Side-chain changes in a minibinder against HDDC2

The surface covered by this binder lies on the HD domain of the 5'-deoxynucleotidase HDDC2 from Dictyostelium discoideum. It combines a hydrophobic patch of phenylalanine, leucine, isoleucine and methionine with charged glutamate, aspartate and lysine side chains, spread across helices and loops.

Target sequence: VSDHMYRMAMMGMCLDKKELIGEDGKEIDKMKIIKMALVHDLGESLVGDFTPHDKITKEEKYQLEKNAIIEITNTLSGEVGKEIFDLWQEYEDCKTNEALLVKDFDKFEMI

Starting minibinder, 77 residues: LARVRMLAAKGRRVLRSGTAEEYRILYEIGERMLRRLPSPANRRAVREIERIIRAGPDSPAAHRRALLIAVEAAERL

Folding the sequences together gives this model.
């Protein structure tokens, strides 16, 4: 698990200047990519792995993970906790150029 | 580019012994990478991938062909 996040963060570190432009022409924030890679699995790491027999919907899993992240980030300073939550939420929403790229890093690492 | 070389190497392994789902996942990643690295050759590769995927059924064979195009384009970079 930690090797996975490390390798994803390193893929962010290795992005070329040309790769920091999204498909829509907007610049991609390299530091955000690295941070997002580090926190993207935080919810799963906190709530643990679910088996196929757990009969849990995707929405239920998401809410369990979200609640766990809120709980842990509430123990941090407001700015730090907010940054971690926002990065995790952006990854889960999968709409920004940064989130889409980190999602690709994740898929690539699993193969 | 280190990421480009990693795509090419993993792509060749998947082409040899990968699953249908791995074909789909990697060609999609490769296409997106090529779009972020525009050149006449890479734009041609992206158009060919789109032609194959749009024209044919959503099949493992089509995905494998698309993956090969992406891998060959990455190897030229």
């Amino acid at each position: 698990v930690s090797d996975h996040m490390y390798r994803m963060a390193m893929m962010g570190m290795c992005l070329d200047k040309k790769e920091l432009i999204g498909e829509d022409g907007k610049e991609i924030d390299k530091m955000k990519i690295i941070k997002m890679a580090l926190v993207h699995d935080l919810g799963e790491s906190l709530v643990g792995d679910f088996t196929p027999h757990d009969k849990i919907t995707k929405e239920e899993k998401y809410q369990l993970e979200k609640n766990a992240i809120i709980e842990i980030t509430n123990t941090l300073s407001g700015e730090v906790g907010k940054e971690i939550f926002d990065l995790w939420q952006e990854y889960e929403d999968c709409k920004t150029n940064e989130a889409l790229l980190v999602k690709d890093f994740d898929k690539f690492e699993m193969i | 580019l280190a990421r480009v070389r990693m795509l090419a190497a993993k792509g060749r392994r998947v082409l040899r012994s990968g699953t249908a789902e791995e074909y789909r996942i990697l060609y999609e990643i490769g296409e997106r990478m090529l779009r972020r690295l525009p050149s006449p050759a890479n734009r041609r590769a992206v158009r060919e991938i789109e032609r194959i995927i749009r024209a044919g059924p959503d099949s493992p064979a089509a995905h494998r062909r698309a993956l090969l195009i992406a891998v060959e384009a990455a190897e030229r970079l």

The binder sets its first two helices against the target's helical stretch from Leu101 to Glu109 and the nearby Ile111, and also reaches the region around target Glu19. All structures here are predicted, and every verdict on binding is computed from them rather than measured. Each variant changes binder residues in the parent sequence, meaning the best design so far.

1. Problem: Will the target be bound less tightly, by prediction, with isoleucine in place of Glu22 and aspartate in place of Arg36? Solution: Yes, far less tightly in the model. In the parent's second helix, Glu22 rests against target Ile111, while Arg36 only grazes target Lys18, Glu19, Ile21 and Leu101. The variant has no reliable placement on the target. Aspartate might repel target Glu19, but this pair cannot tell us which change does the harm.

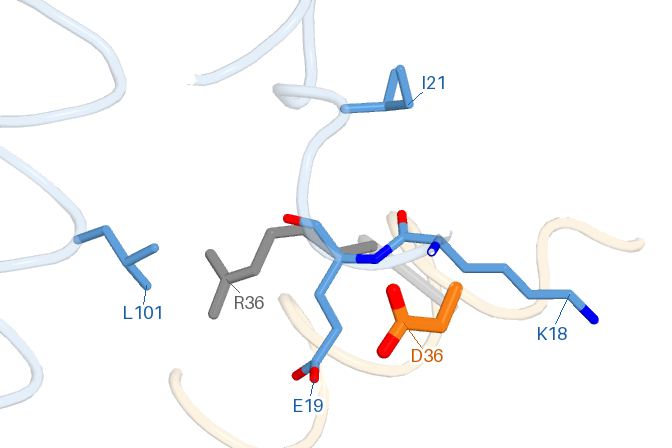
Aspartate (orange) in place of Arg36 (gray), overlaid on the parent's pose, with target Lys18, Glu19, Ile21 and Leu101 in blue. In every panel, a dashed line is a polar contact in that particular model; the text counts only contacts that most of the models share.

2. Problem: Is arginine in place of Glu21 likely to strengthen binding? Solution: No, it is predicted to weaken it. Glu21, in the second helix, has no consistent contact with the target, yet reversing its charge leaves the binder's placement uncertain. The contacts do not explain this loss.

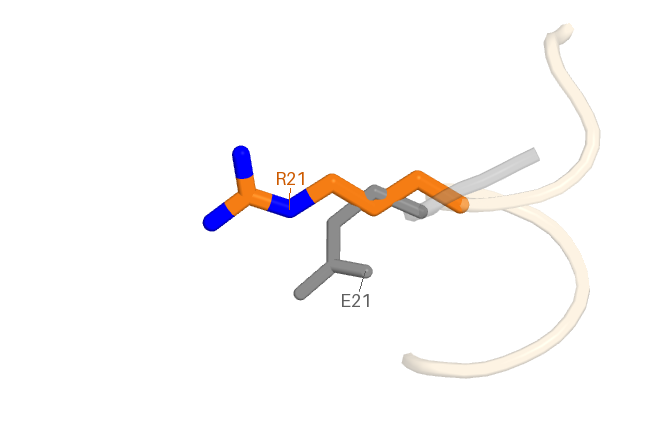
Arginine in place of Glu21, with no target residue near enough to be drawn.

3. Problem: Could phenylalanine in place of Arg32 cost the binder some of its predicted grip? Solution: Yes, the modelled grip loosens greatly. From the second helix, Arg32 lies against target Asp104 and forms a salt bridge with it, despite the like charge of target Lys107 nearby. Phenylalanine cannot pair with a carboxylate in this way, which may be why no dependable complex emerges.

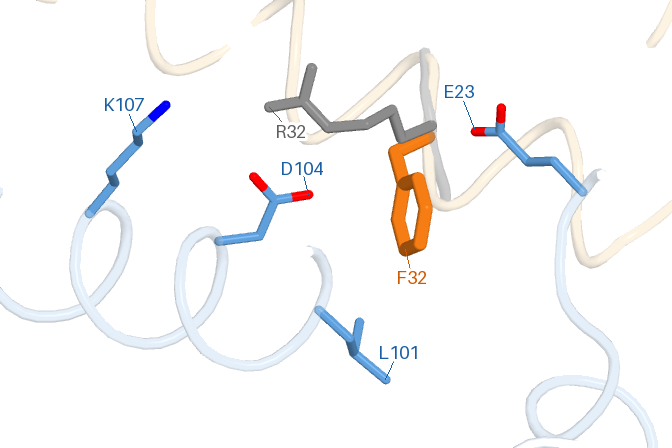
Phenylalanine in place of Arg32, overlaid on the parent's pose near target Glu23, Leu101, Asp104 and Lys107.

4. Problem: Can we order tyrosine in place of Glu22 and asparagine in place of Ile29 without expecting to lose binding? Solution: No, predicted binding drops sharply. Glu22 touches target Ile111, and Ile29, further along the same helix, fits against target Asp104, Lys107 and Phe108. The variant's new contacts cannot be read with confidence. A polar amide plausibly suits this packing site poorly, though the asparagine is not tested alone.

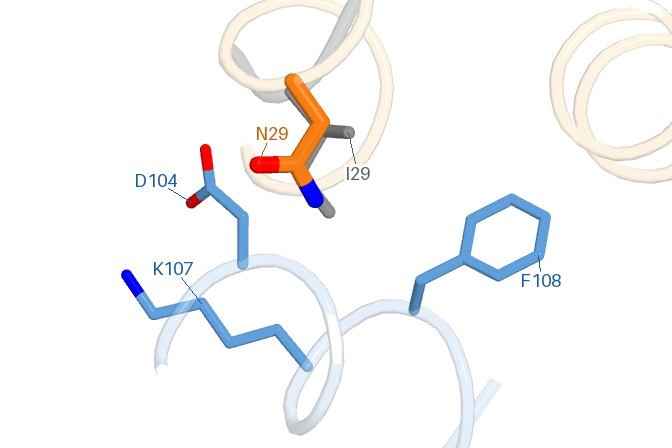
Asparagine in place of Ile29, overlaid on the parent's pose beside target Asp104, Lys107 and Phe108.

5. Problem: Would leucine in place of Arg36 leave the binder binding any differently from the parent sequence in the model? Solution: Yes, it is predicted to bind more weakly. Arg36 merely brushes the target at the end of the second helix, yet the leucine variant finds no convincing position. Arginine's reach or charge may help here, but such light contacts settle little.

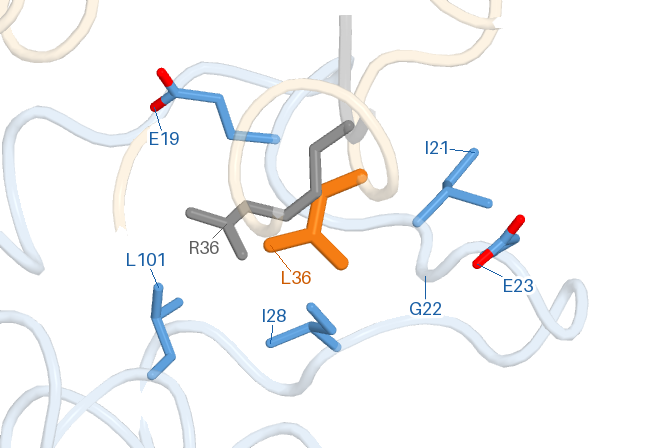
Leucine in place of Arg36, near target Glu19, Ile21, Glu23 and Leu101.

6. Problem: Will the target be bound less tightly, by prediction, with tyrosine in place of Leu7? Solution: No, far more tightly in the model. This first-helix position lies against target Phe108 both before and after the change. With the partner unchanged, the contacts alone do not explain the gain, although one aromatic ring may fit against another better than leucine does. Tyr7 is carried forward into the parent sequence.

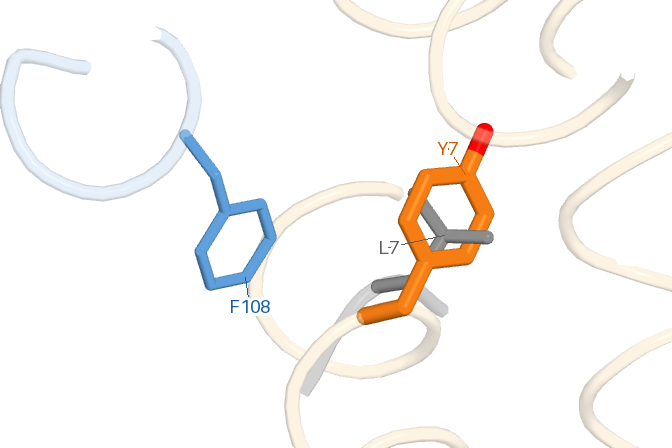
Tyrosine in place of Leu7, beside target Phe108.

7. Problem: Are tyrosine in place of Lys10 and glutamate in place of Ile25 likely to strengthen binding? Solution: No, they are predicted to weaken it greatly. Lys10, in the first helix, hydrogen-bonds to the backbone of target Phe108 and lies along that residue and target Ile111. Ile25, in the second, meets target Lys107 and Ile111. No trustworthy arrangement emerges for the variant, and either the lost amine or the new charge at a packing position could be responsible.

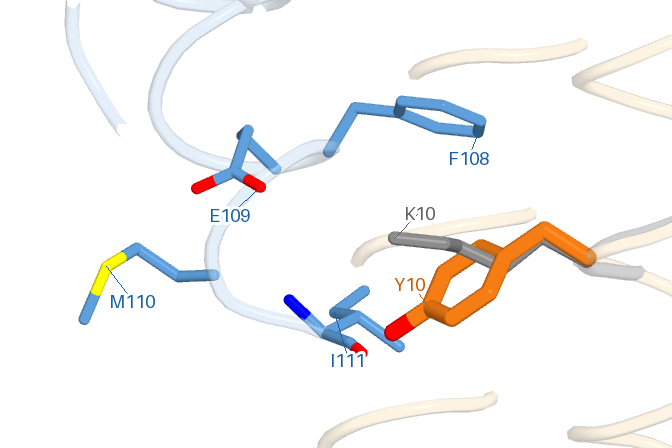
Tyrosine in place of Lys10, overlaid on the parent's pose beside target Phe108 through Ile111.

8. Problem: Could histidine in place of Leu37 cost the binder some of its predicted grip? Solution: Yes, the modelled grip becomes much looser. Leu37, in the loop after the second helix, leans on target Lys18 and Glu19. Histidine keeps only the latter contact, while binder Arg3 gains one with target Leu15. Leucine may be the better match for the hydrocarbon portion of the target's lysine.

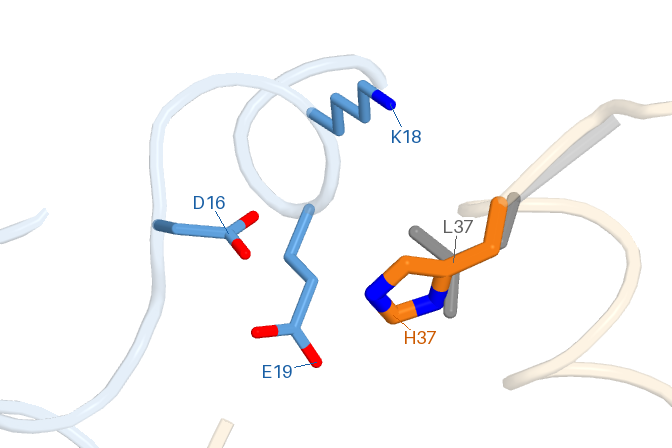
Histidine in place of Leu37, near target Asp16, Lys18 and Glu19.

9. Problem: Can we order tryptophan in place of Met6 without expecting to lose binding? Solution: Yes, predicted binding holds about steady. Met6, in the first helix, touches target Met11 and Phe108, and the larger indole keeps both while reaching target Cys14. Meanwhile, binder Arg3 loses its salt bridge to target Glu19, so gain and loss may cancel. The parent sequence keeps Met6.

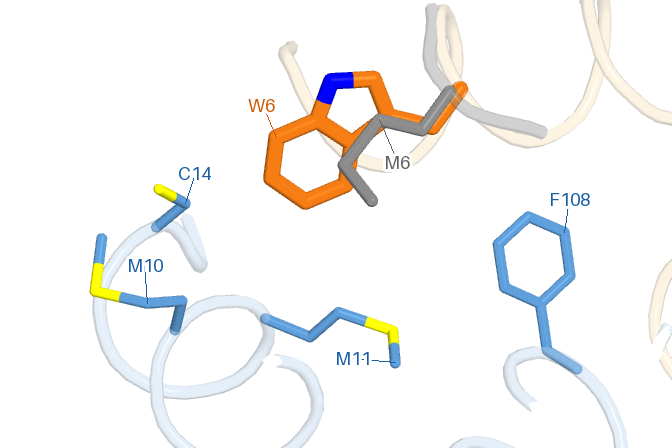
Tryptophan in place of Met6, among target Met10, Met11, Cys14 and Phe108.

10. Problem: Would asparagine in place of Lys10 and aspartate in place of Leu37 make any difference to computed binding? Solution: Yes, the variant is predicted to bind much more weakly. Its placement is unresolved, so we reason from the parent. Asparagine may be too short to reach the backbone of target Phe108, and aspartate puts a negative charge where leucine meets target Lys18 and the acidic Glu19. The two effects cannot be separated.

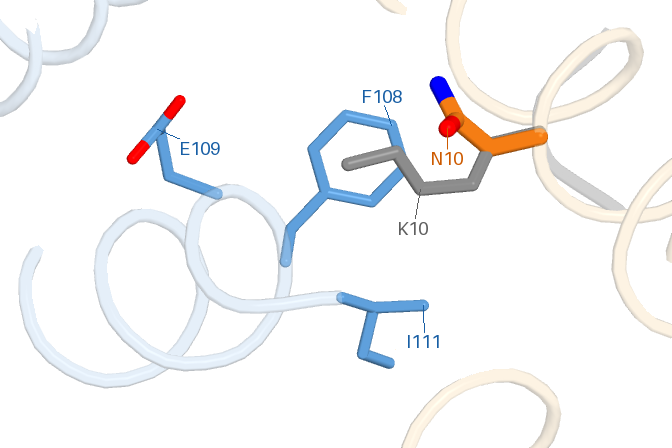
Asparagine in place of Lys10, overlaid on the parent's pose near target Phe108, Glu109 and Ile111.

11. Problem: Will the target be bound less tightly, by prediction, with phenylalanine in place of Leu37? Solution: Yes, less tightly in the model. The ring touches target Lys18 and Glu19 just as leucine does, so no lost partner accounts for the result. In this parent, the loop position seems to depend on shape as well as hydrophobicity.

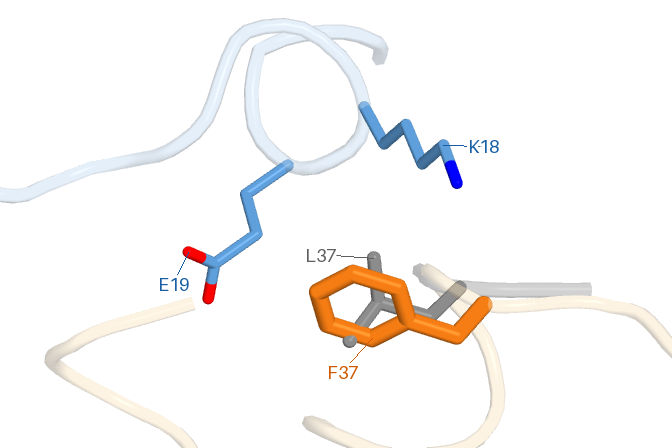
Phenylalanine in place of Leu37, beside target Lys18 and Glu19.

12. Problem: Is tryptophan in place of Arg36 likely to strengthen binding? Solution: No, the prediction is roughly neutral. Where arginine skims the surface, tryptophan settles against target Gly22, Glu23, Ile28, Asn97 and Leu101. Binder Leu1 also gains target Lys18 and Glu19, and binder Arg32 meets target Leu100 and is no longer close to target Lys107. Binder Arg3, however, loses its salt bridge to target Glu19, which may offset the extra packing. The change is not kept.

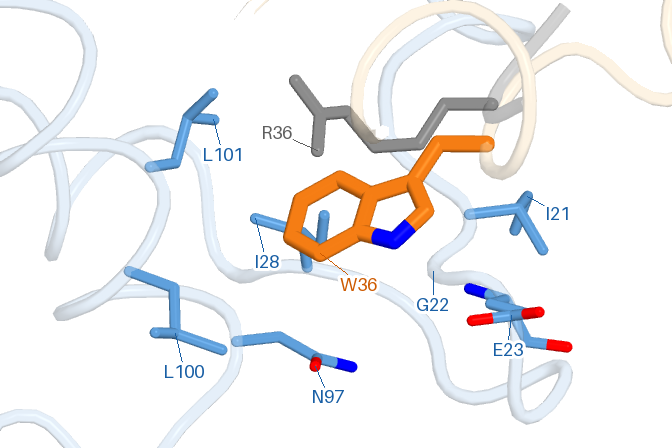
Tryptophan in place of Arg36, among target Gly22, Glu23, Ile28, Asn97 and Leu101.

13. Problem: Could tryptophan in place of Lys10 cost the binder some of its predicted grip? Solution: Yes, the modelled grip loosens severely. Lysine offers a slender chain to target Phe108 and Ile111, and an amine to the backbone of the former. A rigid, bulky indole probably cannot do both jobs, and the variant has no well-defined seat on the target.

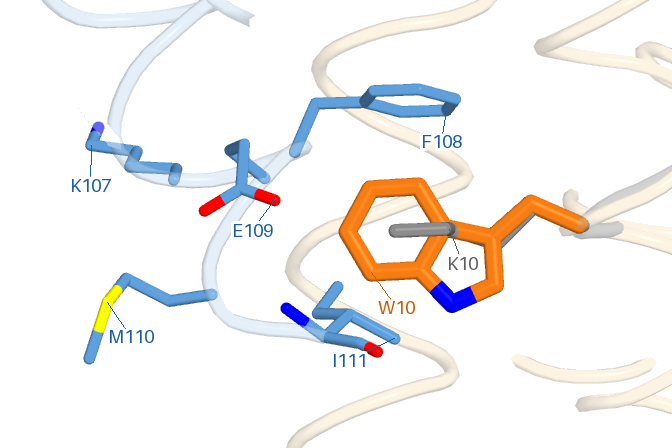
Tryptophan in place of Lys10, overlaid on the parent's pose beside target Lys107 through Ile111.

14. Problem: Can we order tyrosine in place of Lys10, this time alone, without expecting to lose binding? Solution: No, predicted binding falls steeply. The complex is again uncertain, so this half of variant 7 is damaging even with Ile25 intact. Tyrosine can donate a hydrogen bond, but it presumably lacks the flexibility or positive charge that suits lysine to the backbone at the end of the target's helix.

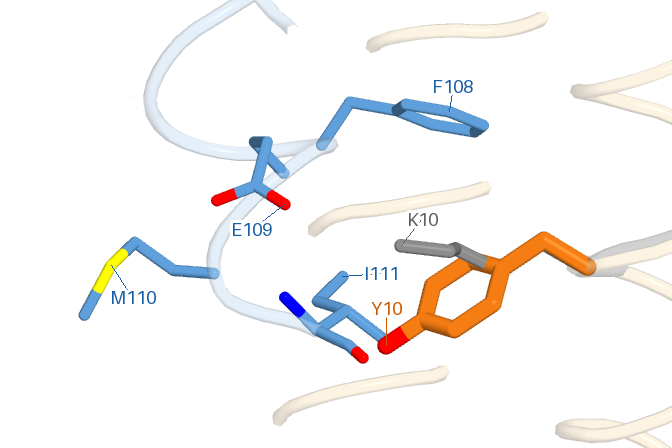
Tyrosine alone in place of Lys10, overlaid on the parent's pose near target Phe108 through Ile111.

15. Problem: Would isoleucine in place of Glu22, by itself, make any difference to computed binding? Solution: Yes, the variant is predicted to bind far more weakly. Glu22 touches target Ile111, a seemingly natural partner for another isoleucine, yet the variant cannot be placed reliably. That contact does not explain the loss. Glutamate may instead support the binder's own helix or charge balance, and its removal may also contribute in variants 1 and 4.

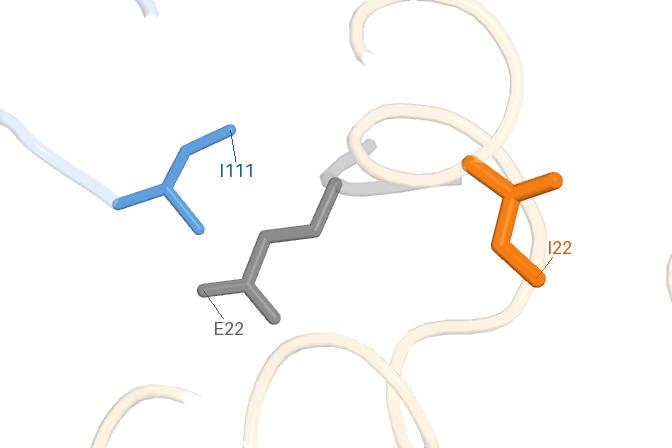
Isoleucine in place of Glu22, overlaid on the parent's pose beside target Ile111.

16. Problem: Will the target be bound less tightly, by prediction, with asparagine in place of Arg32 and tyrosine in place of Leu37? Solution: Yes, much less tightly in the model. Neutral asparagine cannot reproduce the salt bridge to target Asp104, and tyrosine brings a ring to the position facing target Lys18 and Glu19. No clear bound arrangement results. Variants 3 and 11 suggest that both changes could hurt, but neither is isolated here.

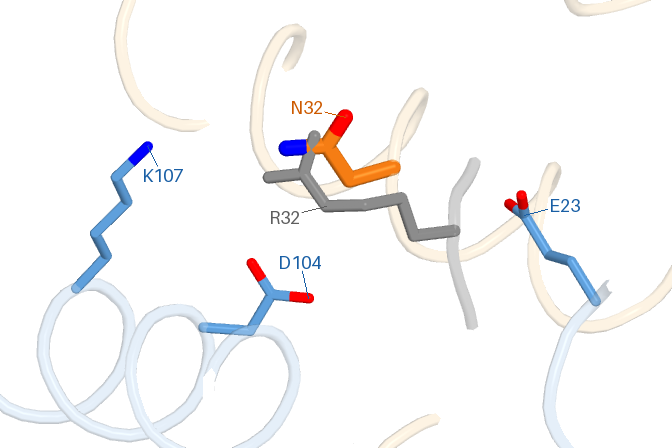
Asparagine in place of Arg32, near target Glu23, Asp104 and Lys107.

17. Problem: Are tryptophan in place of Arg3 and alanine in place of Glu31 likely to strengthen binding? Solution: Yes, stronger binding is predicted. Arg3, early in the first helix, touches target Phe105 and forms a salt bridge with target Glu19. Tryptophan gives up the bridge but touches both residues and spreads onto target Met11, Leu15 and Phe108. Binder Leu1 gains a backbone hydrogen bond to target Asp16 and contact with target Glu19, binder Val4 gains a backbone hydrogen bond to that glutamate, and binder Met6 leaves target Phe108. Position 31, in the second helix, has no lasting target contact in either form. Covering the hydrophobic patch is a plausible cause, but neither change is tested alone. Both enter the parent sequence.

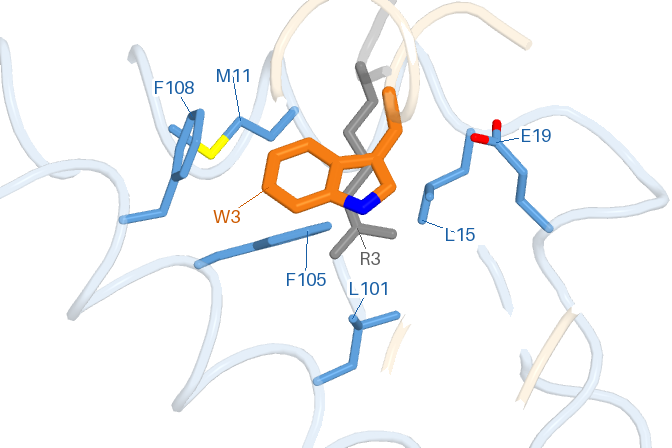
Tryptophan in place of Arg3, among target Met11, Leu15, Glu19, Phe105 and Phe108.

18. Problem: Could methionine in place of Leu26 cost the binder some of its predicted grip? Solution: No, the modelled grip stays much as before. Both side chains reach from the second helix to target Phe108 and Ile111, as suits their similar size and hydrophobicity. Elsewhere, binder Met6 gains contact with target Met11, while binder Tyr7 loses contact with target Phe108. The parent sequence keeps Leu26.

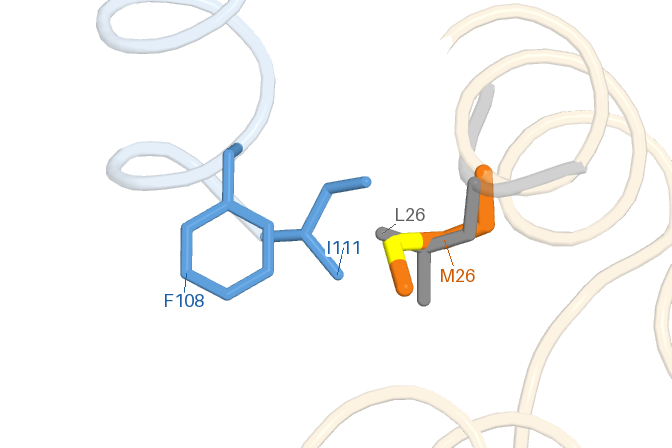
Methionine in place of Leu26, beside target Phe108 and Ile111.

19. Problem: Can we order histidine in place of Leu37 in the present parent sequence without expecting to lose binding? Solution: Yes, predicted binding holds about steady. The loop residue trades target Lys18 for Glu19, binder Ala2 gains a backbone hydrogen bond to that glutamate, and binder Ile29 loses contact with target Lys107. The same change is very costly in variant 8, so the added contacts near the binder's amino terminus may now make this loop less important. Leu37 stays.

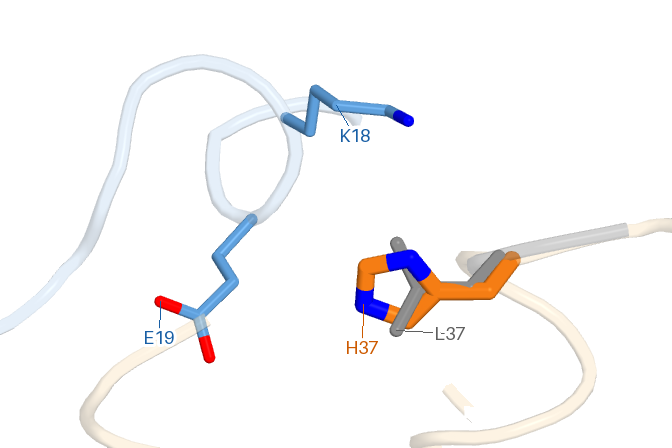
Histidine in place of Leu37, beside target Lys18 and Glu19.

The best design overall is variant 17, with tryptophan in place of Arg3, tyrosine in place of Leu7 and alanine in place of Glu31. Its interface is modelled with confidence, and it is predicted to bind far better than the starting design.

Final sequence: LAWVRMYAAKGRRVLRSGTAEEYRILYEIGARMLRRLPSPANRRAVREIERIIRAGPDSPAAHRRALLIAVEAAERL

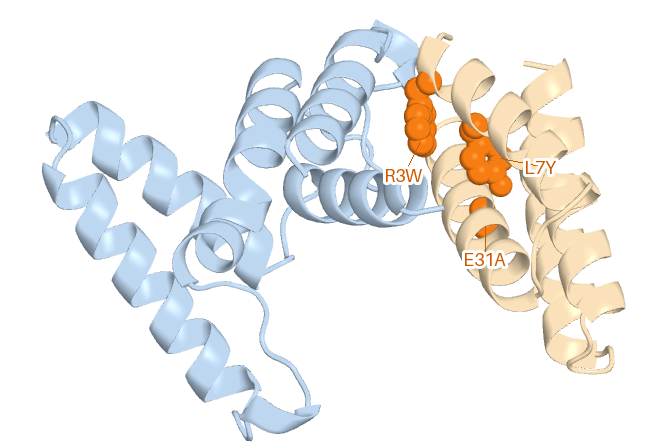
The final complex, with the target pale blue, the binder pale orange and the side chains that differ from the start as orange spheres.

What, then, does this target want from a binder? The predictions favor aromatic side chains on the first helix over its hydrophobic patch: Tyr7 against target Phe108, and Trp3, tested only together with Ala31, across target Met11, Leu15, Phe105 and Phe108. On the second helix, Ile25, Leu26 and Ile29 supply nonpolar packing along the target from Asp104 to Ile111. Methionine serves about equally well at position 26, whereas polar replacements at 25 and 29 fare badly, though only paired changes test them.

Around that core, the predictions favor keeping the binder's charged residues: Lys10 for its hydrogen bonds to the target backbone, Arg32 for its salt bridge to target Asp104, and Glu21 and Glu22 for reasons the contacts leave open. They argue against rings at positions 10 and 32, arginine at 21, isoleucine at 22 and leucine at 36. Leucine remains the safest choice at 37, where tolerance of histidine depends on the rest of the sequence. Extra contact alone is not enough, since tryptophan at 6 or 36 covers more of the target with no predicted gain in binding.